# Nanobody substitutions against a DJ-1/PfpI protein

The target is a DJ-1/PfpI domain-containing protein from Gammaproteobacteria.

Target sequence: MFIKNDGLSIIDDFQNRINNTIPVSQVNIADYDAIFYPGGFGLLSDLNTNEDFAKLAATHYENGGILAAVCHGPAGLLPVKLSSGEPLLASKSVTAFTREEEIDYGTIDDIPFLLEESLARNAAKYTKVQPWQVFVIEDDRVITGQNPASAHAVGEAIIKWLTV

Starting nanobody, numbered sequentially: QVQLVETGGGLVQPGGSLRLSCTASGFPIEFLNMNWVRQAPGKGLEWLSSILWFFGLHGYADSVKGRFTISRDNAKNTLYLQMNSLQPDDTAVYFCAKEDGFFFGRIFDYWGQGTQVTVSS

All structures and binding outcomes here are computed predictions, not laboratory measurements.

## CDR2 and the target's N-terminal helix

Problem 1. Binder F55 contacts target I11, F14, F36, A151 and H152, while binder L57 rests against target F14, Q15 and I18. What affinity change is expected from F55V/L57N?

Solution. A large decrease, with no reliable pose. Smaller valine and polar asparagine probably cover this mostly hydrophobic surface poorly, though their effects cannot be separated.

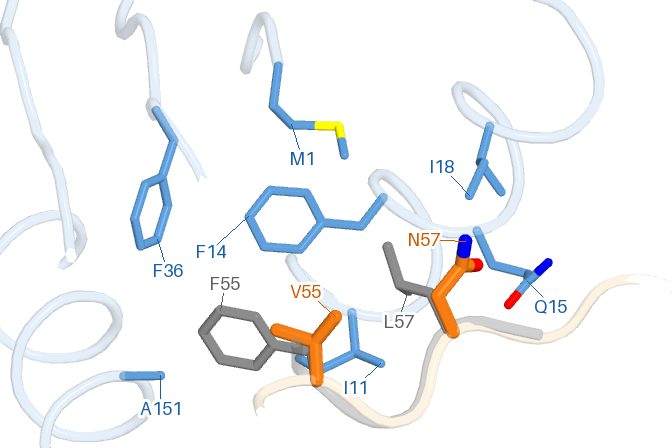
F55V/L57N is overlaid on the earlier pose, with old side chains gray, new ones orange and target residues, including I11, F14 and I18, blue. These views use one predicted model apiece and draw its polar contacts as dashes; the description keeps to bonds found in a majority of the models.

## CDR3 and the edge of CDR2

Problem 2. Binder F102 touches target F41 and D110; binder G105 has no stable contact. Is F102P/G105D predicted to bind more strongly than the start?

Solution. Yes, and it becomes the working design. P102 sits against target C71, H72 and Y105, while binder D105 makes no lasting contact. Proline may favorably stiffen CDR3, but either substitution could be responsible.

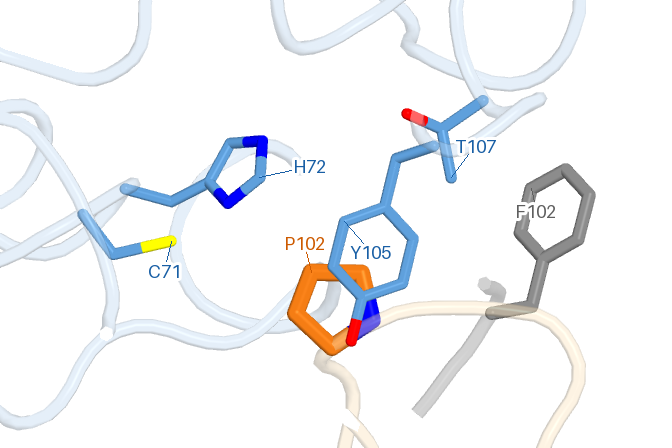
F102P is shown near target C71, H72 and Y105, with the old binder overlaid on the new pose.

Problem 3. Binder H58 makes a backbone hydrogen bond with target Q15, and P102 meets target C71, H72 and Y105. Is H58K/P102F neutral for predicted binding?

Solution. No, it is detrimental. K58 keeps the bond, and F102 retains proline's partners while adding target F97, W132 and P148. A backbone hydrogen bond to target Y105 passes from binder F31 to G101. The broader contacts do not explain the decline.

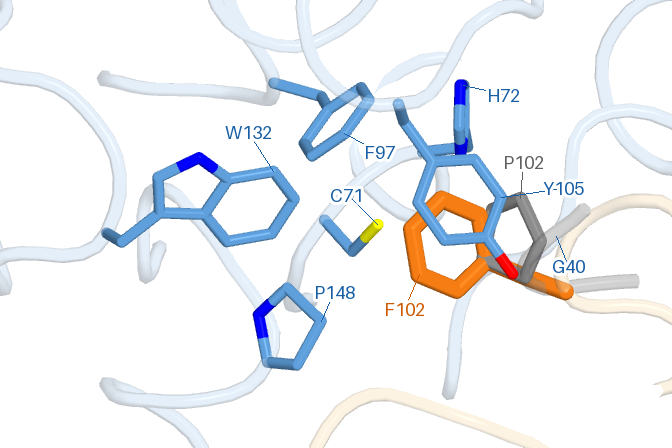
P102F is shown among target C71, H72, F97, Y105 and W132.

Problem 4. Binder H58 bonds to target Q15, while binder G101 only grazes target Y105 and T107. Does H58T/G101F show enhanced predicted affinity?

Solution. Yes, and both substitutions carry forward. T58 preserves the backbone bond, and F101 lies against target T107, D110 and I111. Binder W53, K98 and F103 gain contacts with target A151, Y105 and G39, respectively. The ring plausibly fills space that glycine leaves empty, although threonine may contribute.

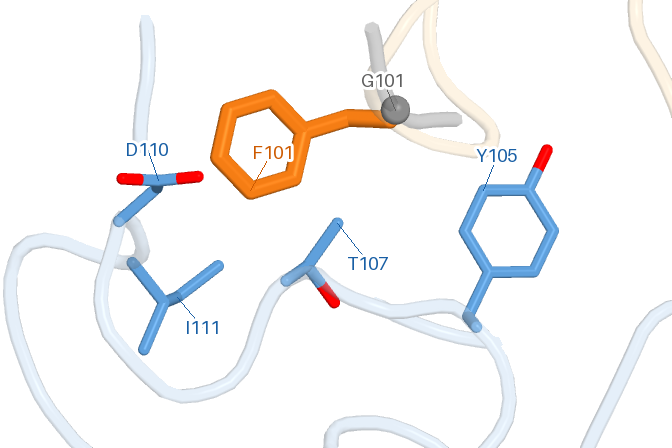
G101F is shown beside target Y105, T107, D110 and I111.

Problem 5. Binder T58 bonds to target Q15, and binder D100 brushes target Y105 and T107. What affinity change is expected from T58V/D100R?

Solution. None to speak of, so the working design stays. V58 loses the bond, binder L57 leaves target F14, and R100 only skims target Y105, T107 and D110. A more suitable charge might offset the lost contacts, or both substitutions may matter little.

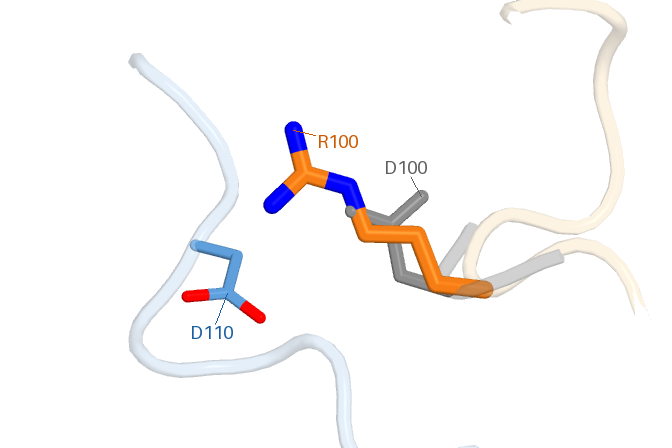
D100R is shown near target D110.

## The aromatic residues of CDR1 and CDR2

Problem 6. Binder W53 nestles against target P38, V70, C71, P148 and A151; binder F101 covers target T107, D110 and I111. Is W53M/F101I predicted to be stronger than the working design?

Solution. No, far weaker, and no dependable pose emerges. Both replacements are hydrophobic, suggesting that ring shape or size matters at one or both positions.

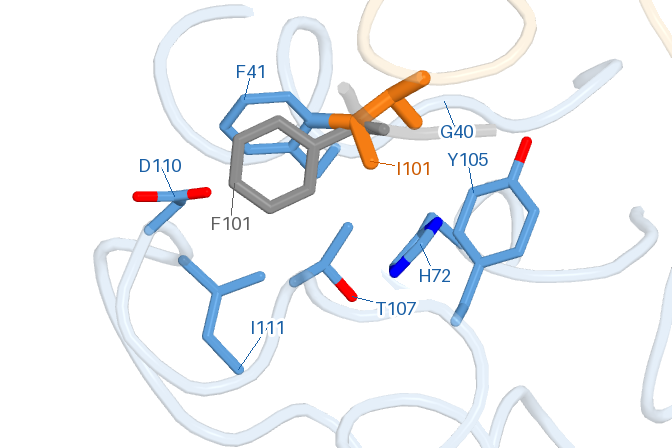
F101I is shown with target F41, T107, D110 and I111.

Problem 7. Binder W53 shares target P38 and V70 with its neighbor F54, which also reaches target M1 and F36. Is swapping their rings, W53F/F54W, neutral for predicted binding?

Solution. No, it is severely detrimental, leaving the binder's placement uncertain. Aromatic character alone seems insufficient: phenylalanine may underfill one site, or tryptophan may crowd the other.

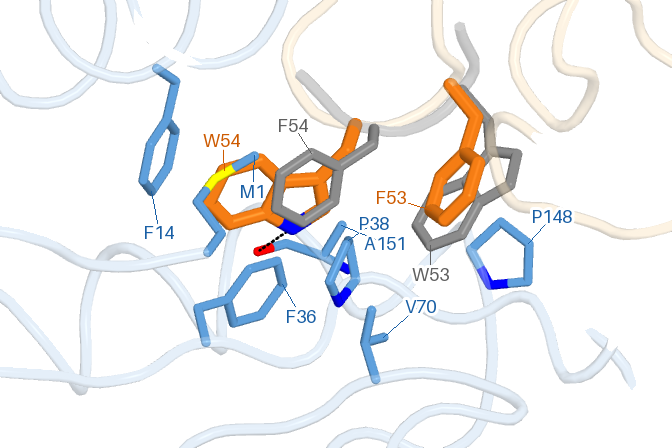
W53F/F54W is shown among target F36, P38, V70 and P148.

Problem 8. In CDR1, F31 contacts target W132, P148 and A149. Does F31L enhance predicted affinity?

Solution. No, it greatly diminishes it, and no trustworthy pose remains. This lone substitution isolates F31, whose flat ring probably fits against the target's tryptophan and proline better than branched leucine does.

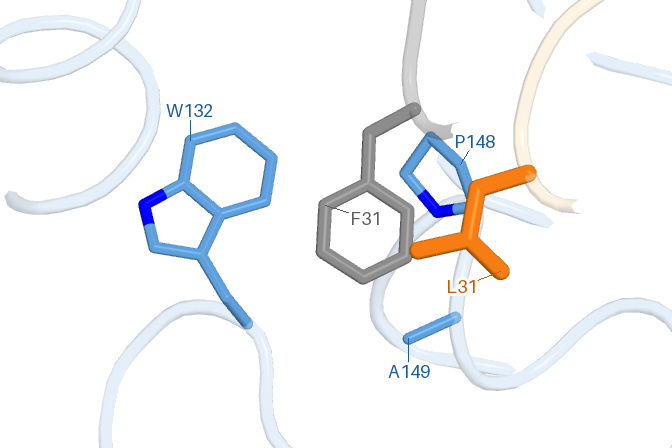
F31L is shown beside target W132, P148 and A149.

## CDR3 and its neighboring loops

Problem 9. Binder E99 makes only glancing contact with target Y105. What affinity change is expected from E99A?

Solution. A decrease. A99 has no stable contact, and the pose shifts. Binder F54 and F55 gain target F14, and F55 also gains target I11, but binder W53, L57 and K98 lose target A151, I11 and Y105, respectively. Glutamate may help indirectly by positioning CDR3.

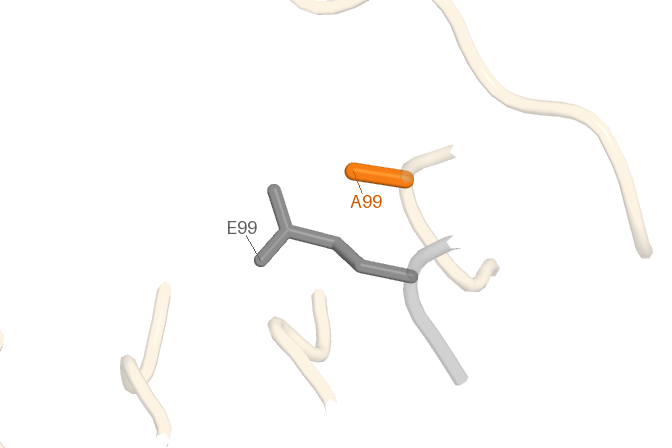
E99A is shown with no target residue close enough to draw.

Problem 10. Binder F31 lies against target W132, P148 and A149, while binder F104 grazes target L44. Is F31W/F104L predicted to be a stronger binder?

Solution. No, much weaker, without a credible pose. Together with round 8, this suggests a close fit around F31, though F104L may share the cost.

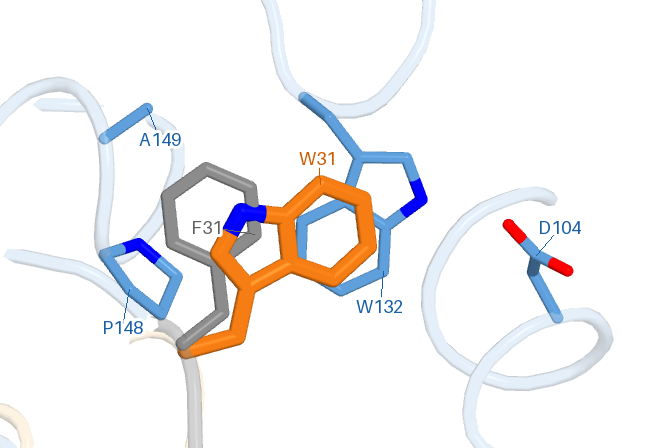
F31W is overlaid on the earlier pose near target D104, W132, P148 and A149.

Problem 11. Binder E99 brushes target Y105, and F101 contacts target T107, D110 and I111. Is E99D/F101S neutral for modelled binding?

Solution. No, it is detrimental. D99 has no lasting contact and S101 merely skims target Y105 and T107, although binder F54 gains target F14. Losing the ring's packing is a plausible cause, but so is replacing E99, given round 9.

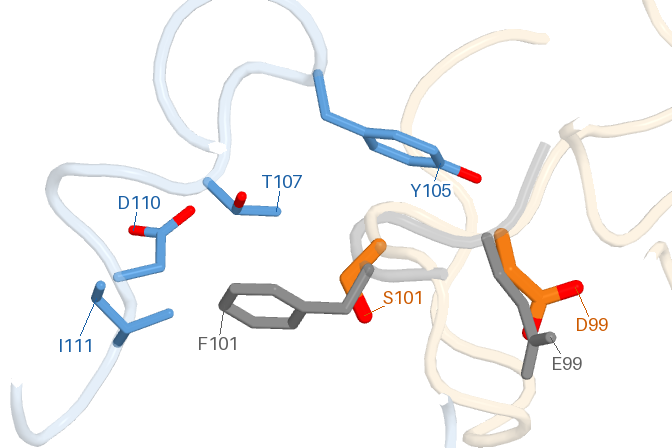
E99D/F101S is shown with target Y105, T107, D110 and I111.

Problem 12. Binder T58 bonds to target Q15, and F101 rests on target T107, D110 and I111. Does T58Y/F101Y enhance computed affinity?

Solution. No, it diminishes it. Y58 keeps the backbone bond and leans on target Q15. Y101 contacts target F41, T107 and D110, hydrogen bonding to the last. Binder F54 and F55 gain helix contacts, while L57, K98 and F103 lose target I11, Y105 and G39, respectively. These mixed changes offer no clear explanation.

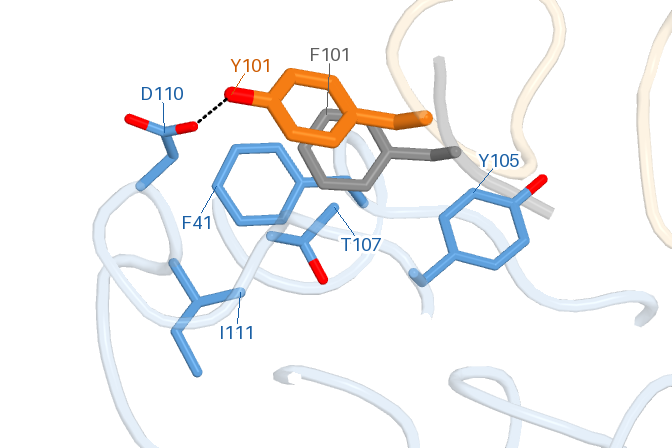
F101Y is shown beside target F41, T107, D110 and I111.

Problem 13. Binder F54 touches target M1, F36, P38 and V70; binder D105 scarcely reaches target L44. What affinity change is expected from F54V/D105M?

Solution. A large decrease, with no convincing pose. Valine is probably too small for this hydrophobic patch, although D105M cannot be excluded as a cause.

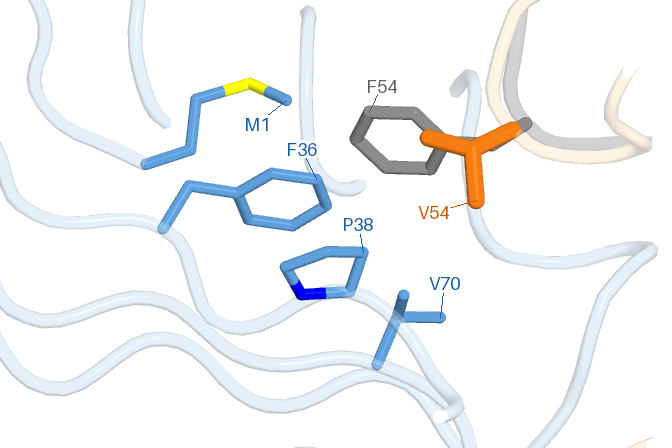
F54V is shown among target M1, F36, P38 and V70.

Problem 14. In CDR1, F27 meets target Y105 and W132; in CDR3, F103 covers target G39, G40, L43, L44 and H72. Is F27W/F103M predicted to bind more strongly?

Solution. No, far more weakly, and its placement is unreliable. Tryptophan may be too bulky, or flexible methionine may poorly replace a flat ring against the target's glycines.

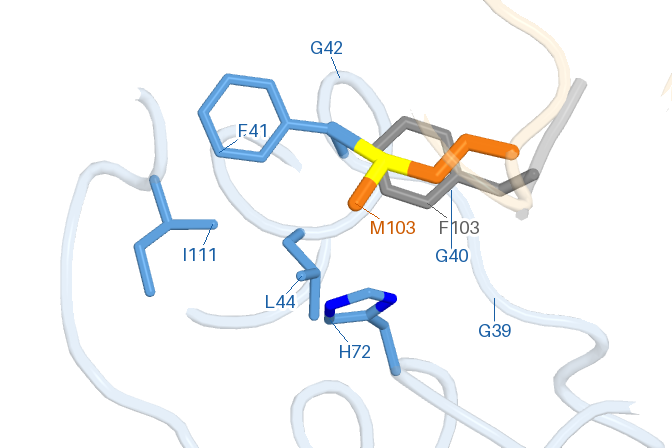
F103M is shown near target G39, G40, L44 and H72.

Problem 15. Binder D100 lightly touches target Y105 and T107. Is D100K neutral for predicted binding?

Solution. No, it is beneficial and joins the working design. K100 lies against target D110 and forms a salt bridge with it. Binder L57 trades target I11 for Q15 and I18, while binder K98 and F103 lose target Y105 and G39, respectively. The charge pairing probably explains the gain; arginine in round 5, accompanied by T58V, forms no such bridge.

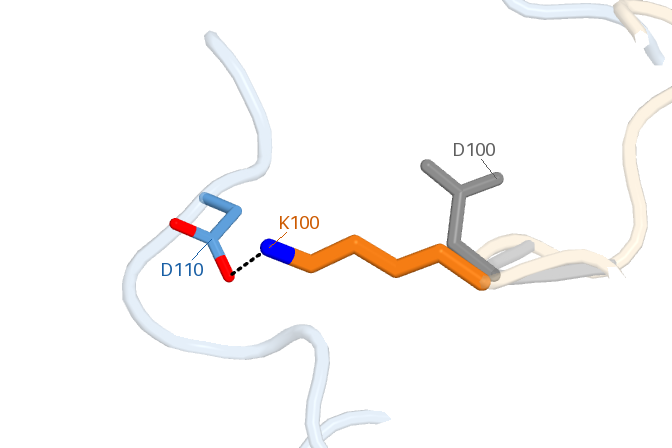
D100K is shown beside target D110.

## The whole interface

The best design of the series carries H58T/D100K/G101F/F102P/G105D: QVQLVETGGGLVQPGGSLRLSCTASGFPIEFLNMNWVRQAPGKGLEWLSSILWFFGLTGYADSVKGRFTISRDNAKNTLYLQMNSLQPDDTAVYFCAKEKFPFFDRIFDYWGQGTQVTVSS

Its predicted binding is far better than the start's, with moderate confidence in the modelled interface.

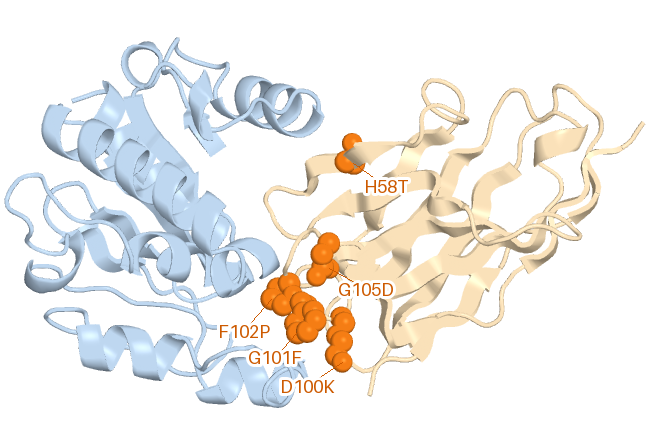
The final complex shows the target in pale blue, the binder in pale orange and side chains differing from the start as orange spheres.

The predictions favor closely fitted aromatic side chains. The clearest case is binder F31 against target W132, P148 and A149. Paired substitutions also support keeping binder W53 and F54 around target V70, hydrophobic F55 and L57 along the target's N-terminal helix, and phenylalanines at binder positions 27 and 103.

In CDR3, they favor K100 opposite target D110 and retention of E99 despite its sparse contact. Binder F101, beside target T107, and P102, beside target H72, also appear suitable, though neither is tested alone.

They disfavor shrinking, enlarging or swapping the central rings, and choosing a side chain merely because it adds contacts or a hydrogen bond.